The site on this CesT family type III secretion system chaperone, from Shewanella sp., posed a problem of mixed chemistry. Hydrophobic side chains lay beside acidic ones and a glycine-rich loop, so a nanobody had to cover nonpolar surface without leaving polar groups buried and unpaired. Every structure and outcome here is a computed prediction, with no measured affinity behind it.

Target sequence: MSDSFSGTRSGSFTGTRPLHQQTVSAWISSIGQDRGLPLNLGEDGHCSLQCGDELQCIIEVPADDETQAVFLYIPLLSLPENDAAQLALTKAALELNMFGLETGGSQISLDNRTQHLVLSFAAQVEMLDEELFRQILGDFLDMGVSLHAKFLELSEQSLPSQHIKPATNSIIV

Starting nanobody: EVQLVESGGGLVQAGGSLRLSCVASGIDLDGYIMAWYRQPPGNERDWVATIYNKNLKYADSVKGRFTVSRDNAKNTLYLQMNSLEPEDTATYYCWDRFSDIWGQGTLVTVSS

A model of the two together, with the target as the first chain:
């Protein structure tokens, strides 16, 4: 049973990549060499980068030939359960999507599966070269760090001050 | 609202030159990824060039003949087209990656 599956999957993914995956893989490897990091595009078309102290950027290059796109995304933070904080964060994200994102293609979205606000970017690989990709990636990473800090601060400010413990003090009496 | 308006197209003899303009409103072109595309009659749109900050890329079919430039004071993107060939006949569009908005296009016809 288990032996019948390996050949088909291995042959499809290990032999040849579409040109756009090969291209982005080369860019990622070049960036890794400059930084002393073993960066590569995995067989699944993904690469993860450390972004600031707490974030990861995911580079995704699907094998799908129709779009031939590269995607970048950074999960910025998990939405808090508090309704007021959720409203403040989602409102701020919508406002930023209108005017506040400078990379000219970045968007903040809600990943409903993980309940995260996610910074994302997409472009067709054919319109990029390594220098454009490096500039876009660098700007995207910087934006992710900045937005993460902004949303954490807004989340803390939007929680009602935790109910002042006068109820605890009142009960003691 | 974001708007992109192309102009400068027309009829030109092979070997001639044209300069296209794309005037943007609702965004500042500086800091945005912009591109030129073209759609030959009866065909799909083809990518022509990309600009982001100081970085430029051109399609092989136009490299050395076309030059992209930007005037931030006028919020305008330009496409200088030299040594035009009949194969360059198309409607030319500027495109903004952020809004995924296309202009209405400007027709360039290159006669042999």
């Amino acid at each position: 049973m288990s032996d019948s599956f390996s050949g088909t999957r291995s042959g499809s993914f290990t032999g040849t990549r579409p040109l756009h995956q090969q291209t982005v893989s080369a860019w990622i490897s070049s960036i890794g060499q400059d930084r002393g990091l073993p960066l590569n595009l995995g067989e699944d078309g993904h690469c993860s980068l450390q972004c600031g102290d707490e974030l990861q950027c995911i580079i995704e290059v699907p094998a799908d030939d129709e779009t031939q796109a590269v995607f970048l995304y950074i999960p910025l933070l998990s939405l808090p359960e508090n309704d007021a904080a959720q409203l403040a964060l989602t409102k701020a994200a919508l406002e930023l999507n209108m005017f506040g994102l400078e990379t000219g293609g970045s968007q903040i979205s809600l990943d409903n599966r993980t309940q995260h606000l996610v910074l994302s970017f997409a472009a067709q690989v054919e319109m990029l070269d390594e220098e454009l990709f490096r500039q876009i990636l660098g700007d995207f990473l910087d934006m992710g760090v900045s937005l993460h800090a902004k949303f954490l601060e807004l989340s803390e400010q939007s929680l009602p001050s935790q109910h002042i413990k006068p109820a605890t003090n009142s009960i003691i009496v | 609202e974001v708007q992109l308006v192309e102009s400068g197209g027309g009829l030109v003899q092979a070997g001639g030159s044209l300069r296209l303009s794309c005037v943007a409103s609702g965004i500042d072109l500086d800091g945005y990824i912009m591109a030129w595309y073209r759609q030959p009659p009866g065909n799909e749109r083809d990518w022509v060039a990309t600009i982001y900050n100081k970085n430029l890329k051109y399609a092989d079919s136009v490299k050395g003949r076309f030059t992209v430039s930007r005037d931030n004071a006028k919020n305008t993107l330009y496409l200088q087209m030299n040594s035009l060939e009949p194969e360059d006949t198309a409607t030319y569009y500027c495109w903004d990656r952020f809004s995924d908005i296309w202009g209405q296009g400007t027709l360039v016809t290159v006669s042999s």

Residues are numbered sequentially along each chain, not by an antibody scheme. Each trial made one mutation in the binder and was compared with the baseline, the best design up to that point.

Trial 1, Y32→L in CDR1, was predicted to destabilize the complex severely. The tyrosine had rested against target G104, whereas the leucine variant could not be placed reliably. A flat ring may suit the exposed backbone of a glycine better than a branched side chain does. The starting design remained the baseline.

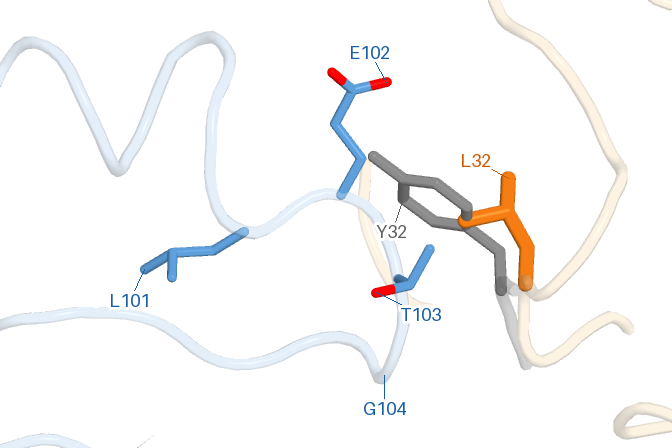
Y32→L beside target L101, E102, T103 and G104, with the old side chain gray, the new one orange and target residues blue. Throughout, dashed lines are the polar contacts of just the one model drawn; only those that persist from model to model count as bonds in the text.

In trial 2, N55→L in CDR2 outperformed the baseline in silico. Asparagine had touched only target L132, while leucine also reached E131 and Q135 on the same helix. The nonpolar side chain probably made a better partner for that leucine and the carbon stems of its polar neighbours. The mutation was carried forward.

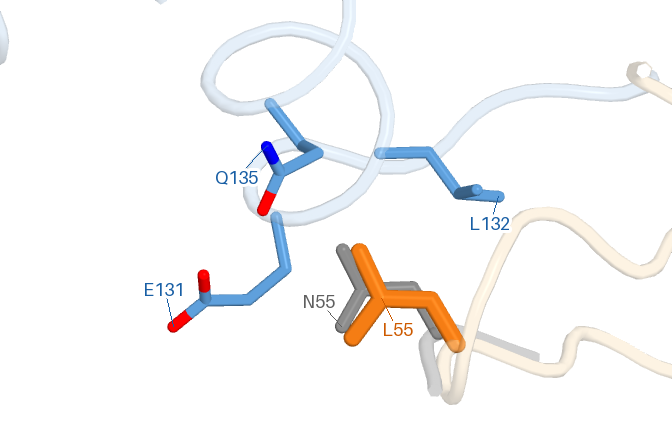
N55→L with target E131, L132 and Q135.

Trial 3 made T50→Y in CDR2, which underperformed badly in silico and was dropped. Threonine had hydrogen-bonded to the backbone of target M127 while fitting against M127 and L132. With tyrosine, no dependable binding mode emerged, suggesting too little room for a ring where the short hydroxyl side chain had sat.

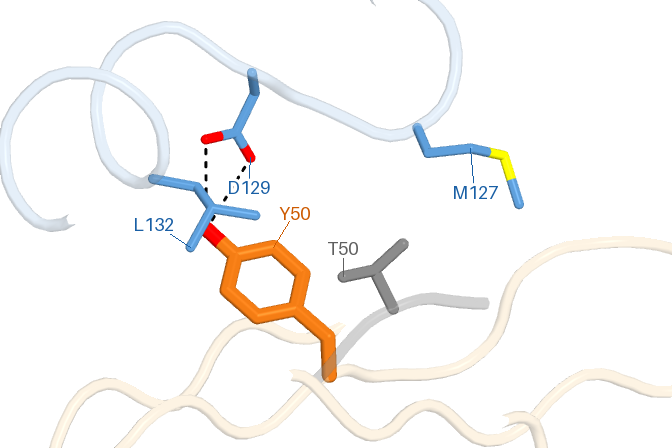
T50→Y with target M127, D129 and L132.

Y52→F in CDR2, trial 4, was predicted to destabilize the complex greatly and was discarded. Tyrosine had lain against target L132, Q135 and I136 and hydrogen-bonded to D139. Removing just its hydroxyl left the binder's position uncertain, which pointed to the bond with D139 as an important anchor.

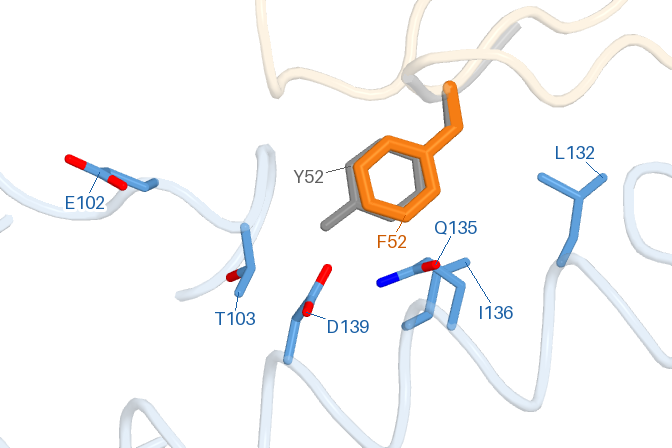
Y52→F, laid onto the earlier design's pose, with target E102, T103, L132, Q135, I136 and D139.

Trial 5, N53→R in CDR2, was predicted to stabilize the complex. Asparagine had only grazed target Q135 and D139. Arginine packed against Q135 and formed a salt bridge with D139, so its reach and positive charge were the likely benefit. Elsewhere, contact with target G104 passed from binder Y32 to I33. R53 joined L55 in the baseline.

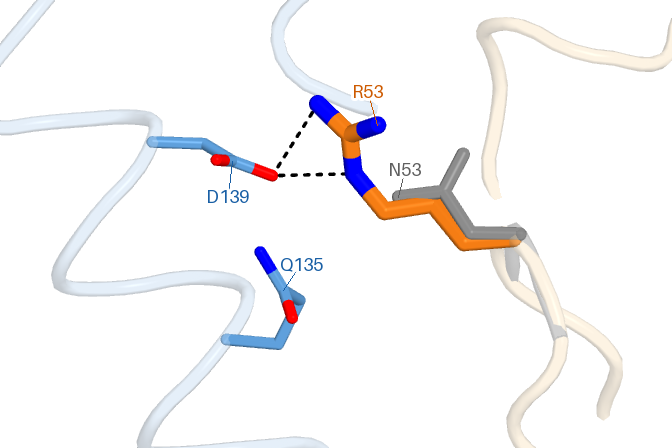
N53→R with target Q135 and D139.

With Y32→A in CDR1, trial 6 underperformed in silico. In this baseline the tyrosine hydrogen-bonded to the backbone of target L101 and leaned on E102, whereas alanine made no lasting contact. As leucine had also fared poorly, the loop seemed to favor tyrosine's ring, its hydroxyl or both. Y32 stayed.

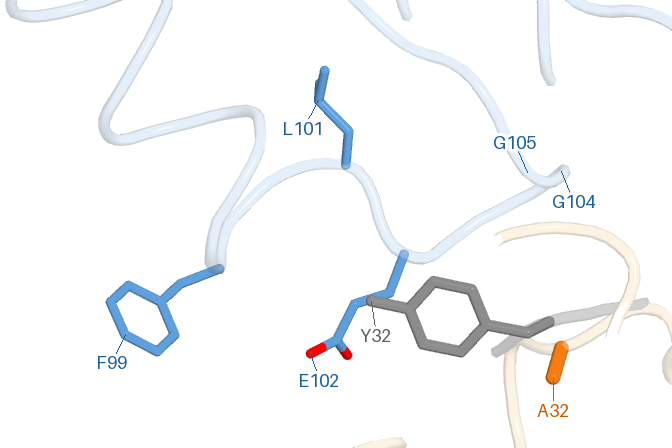
Y32→A with target F99, L101, E102, G104 and G105.

Trial 7 introduced K57→E in CDR2 and was predicted to destabilize the complex sharply. Lysine had hydrogen-bonded to the backbone of target E126 and L128 and lain along L128 and D129. The variant had no trustworthy placement and was rejected. Glutamate cannot donate those hydrogen bonds, and this acidic stretch probably repelled it as well.

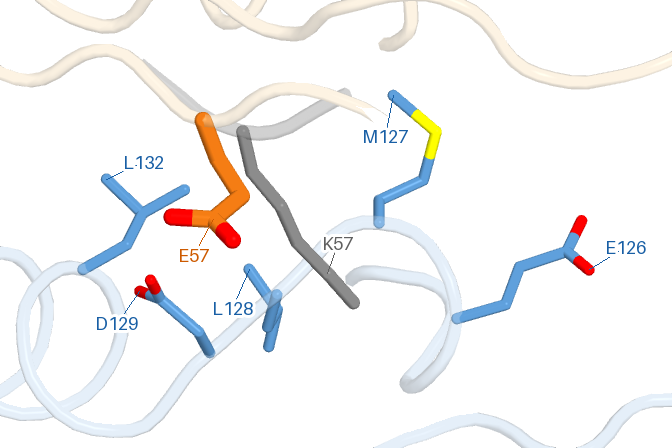
K57→E with target E126, M127, L128, D129 and L132.

In trial 8, G26→T in CDR1 left predicted stability essentially unchanged. Glycine had merely brushed target F99, and threonine found no steady partner. The position appeared too peripheral to matter much, and the baseline stood.

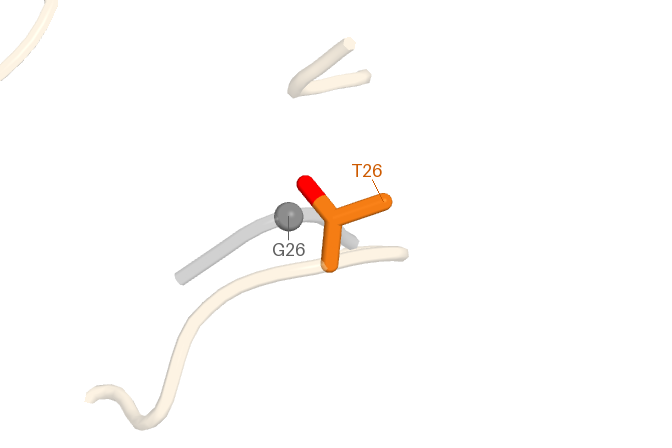
G26→T, with no target residue close enough to be drawn.

W95→L in CDR3, trial 9, performed on a par with the baseline in silico. Tryptophan had covered target M127, while leucine held no persistent contact and the binder shifted. Binder A35 now met M127, Y37 hydrogen-bonded to target E126, and Y32 returned to target G104. Meanwhile binder I33, R53 and F98 lost their packing against target G104, Q135 and G105, respectively. Gains and losses may have cancelled, and W95 was retained.

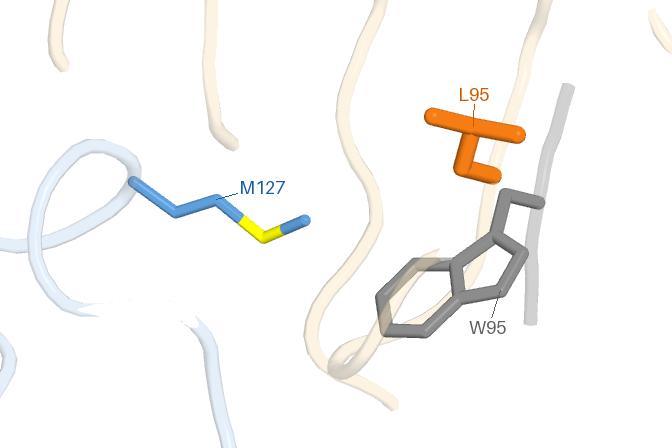
W95→L with target M127.

Trial 10, Y52→W in CDR2, underperformed by a wide margin in silico and was set aside. Tyrosine had contacted target G104, Q135 and I136 while hydrogen-bonding to D139. The tryptophan variant settled into no convincing arrangement. Although indole can donate a hydrogen bond, its bulk and differently placed donor probably fitted this spot poorly.

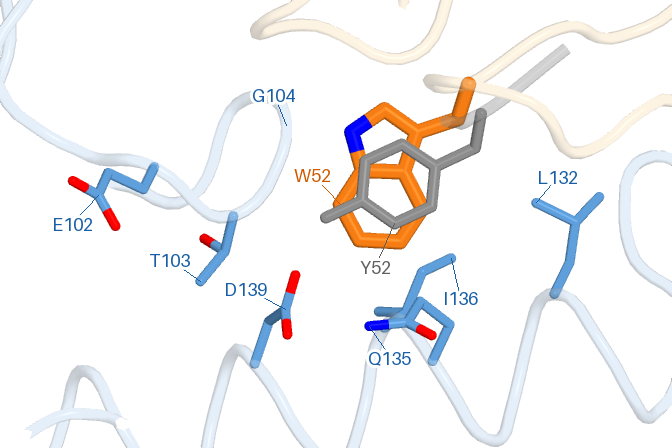
Y52→W with target E102, T103, G104, L132, Q135, I136 and D139.

In trial 11, K57→N in CDR2 was predicted to destabilize the complex. Lysine's hydrogen bonds to the backbone of target E126 and L128 gave way to bonds with that of M127 and L128, and packing moved from L128 and D129 to D129 and L132. Backbone bonding thus survived in a poorer design. Together with the glutamate result, this suggested that positive charge itself mattered, and K57 remained.

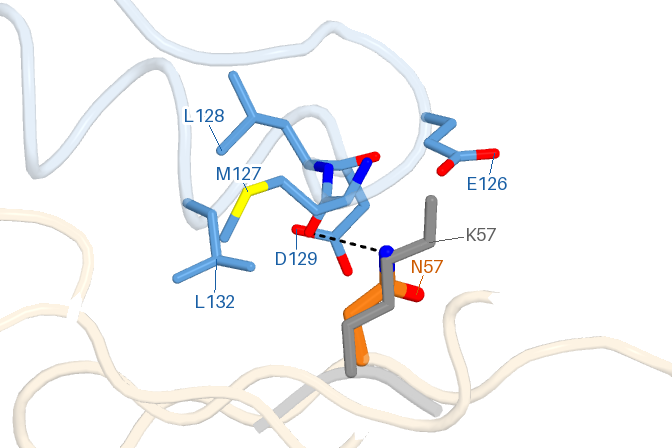
K57→N with target E126, M127, L128, D129 and L132.

Trial 12 tested Y52→R in CDR2, which underperformed heavily in silico and was not kept. Tyrosine's packing against target G104, Q135 and I136 and its bond to D139 were replaced by an interface too uncertain to read. A positive charge near D139 was apparently no substitute. All three replacements were consistent with a need for both the ring and its precisely placed hydroxyl.

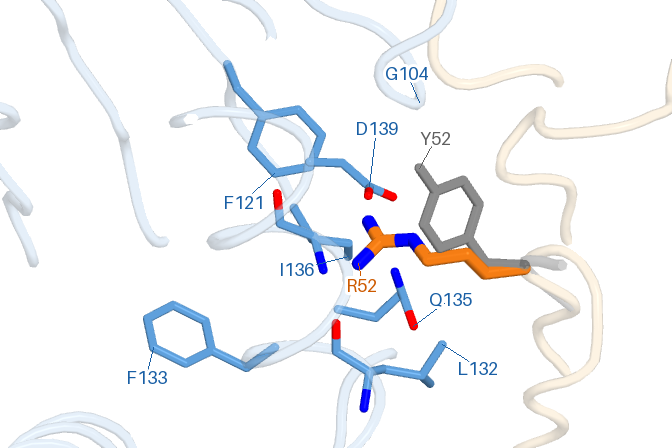
Y52→R, laid onto the earlier design's pose, with target G104, F121, L132, F133, Q135, I136 and D139.

R53→Y in CDR2, trial 13, was predicted to destabilize the complex substantially. Arginine had packed against target Q135 and paired with D139, but tyrosine hardly reached either. Binder Y52 gained contact with target L132, which evidently did not compensate. Loss of the salt bridge was the likeliest cause, and R53 was kept.

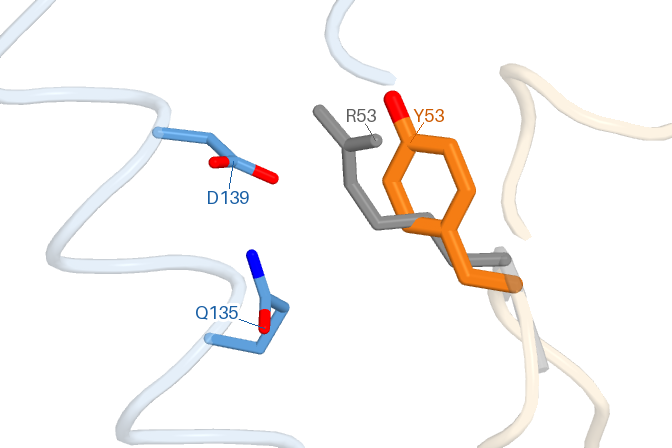
R53→Y with target Q135 and D139.

In trial 14, R97→N in the binder's CDR3 outperformed the baseline in silico. Both residues hydrogen-bonded to the backbone of target A122, so that contact did not explain the gain. Neighbouring binder F98 picked up target S106 and Q107, while binder I33 lost target G104. Possibly the smaller side chain let F98 settle more fully against the target. The mutation entered the baseline.

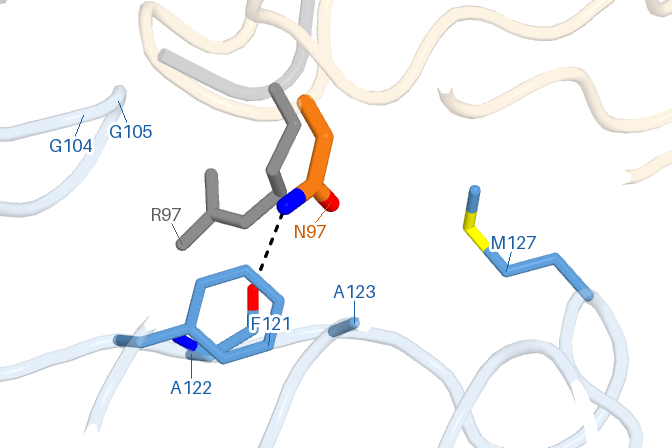
R97→N with target G104, G105, F121, A122, A123 and M127.

Trial 15, I33→L in CDR1, made no appreciable difference in silico. Leucine kept isoleucine's contacts with target F121 and I136 and added M127 and L128. Touching more residues brought no predicted advantage, perhaps because either isomer covered the hydrophobic patch adequately. I33 was left in place.

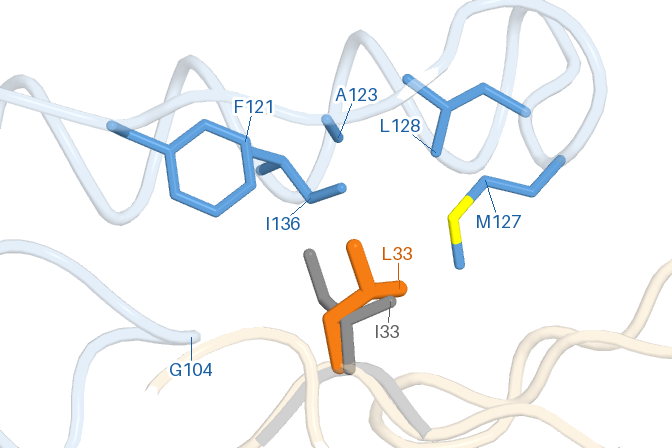
I33→L with target G104, F121, A123, M127, L128 and I136.

The best design overall combined N55→L, N53→R and R97→N. It far outperformed the starting nanobody in silico, and its interface was predicted with confidence.

Final nanobody: EVQLVESGGGLVQAGGSLRLSCVASGIDLDGYIMAWYRQPPGNERDWVATIYRKLLKYADSVKGRFTVSRDNAKNTLYLQMNSLEPEDTATYYCWDNFSDIWGQGTLVTVSS

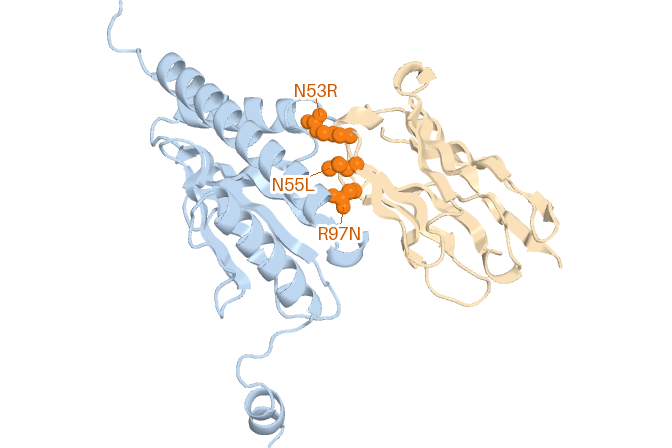
The whole final complex, with the target pale blue, the binder pale orange and the side chains that differ from the start as orange spheres.

The predictions favored a binder whose CDR2 matched the acidic and hydrophobic stretch from target E126 to D139. That meant a compact threonine at 50 bonding to the target backbone, tyrosine at 52 and arginine at 53 both engaging target D139, leucine at 55 against the helix, and a positive lysine at 57 beside target E126 and D129.

Outside CDR2, they favored tyrosine at 32 by the glycine-rich loop, and asparagine over arginine at 97 for bonding to the backbone of target A122. Binder F98 and framework W47 added aromatic packing, though neither was varied. Positions 33 and 95 tolerated leucine, the latter with a shifted pose, and 26 tolerated threonine. The changes to avoid, by these predictions, were a bulky ring at 50, replacement of the tyrosine at 32 or 52, and loss of positive charge at 53 or 57, especially its reversal at 57.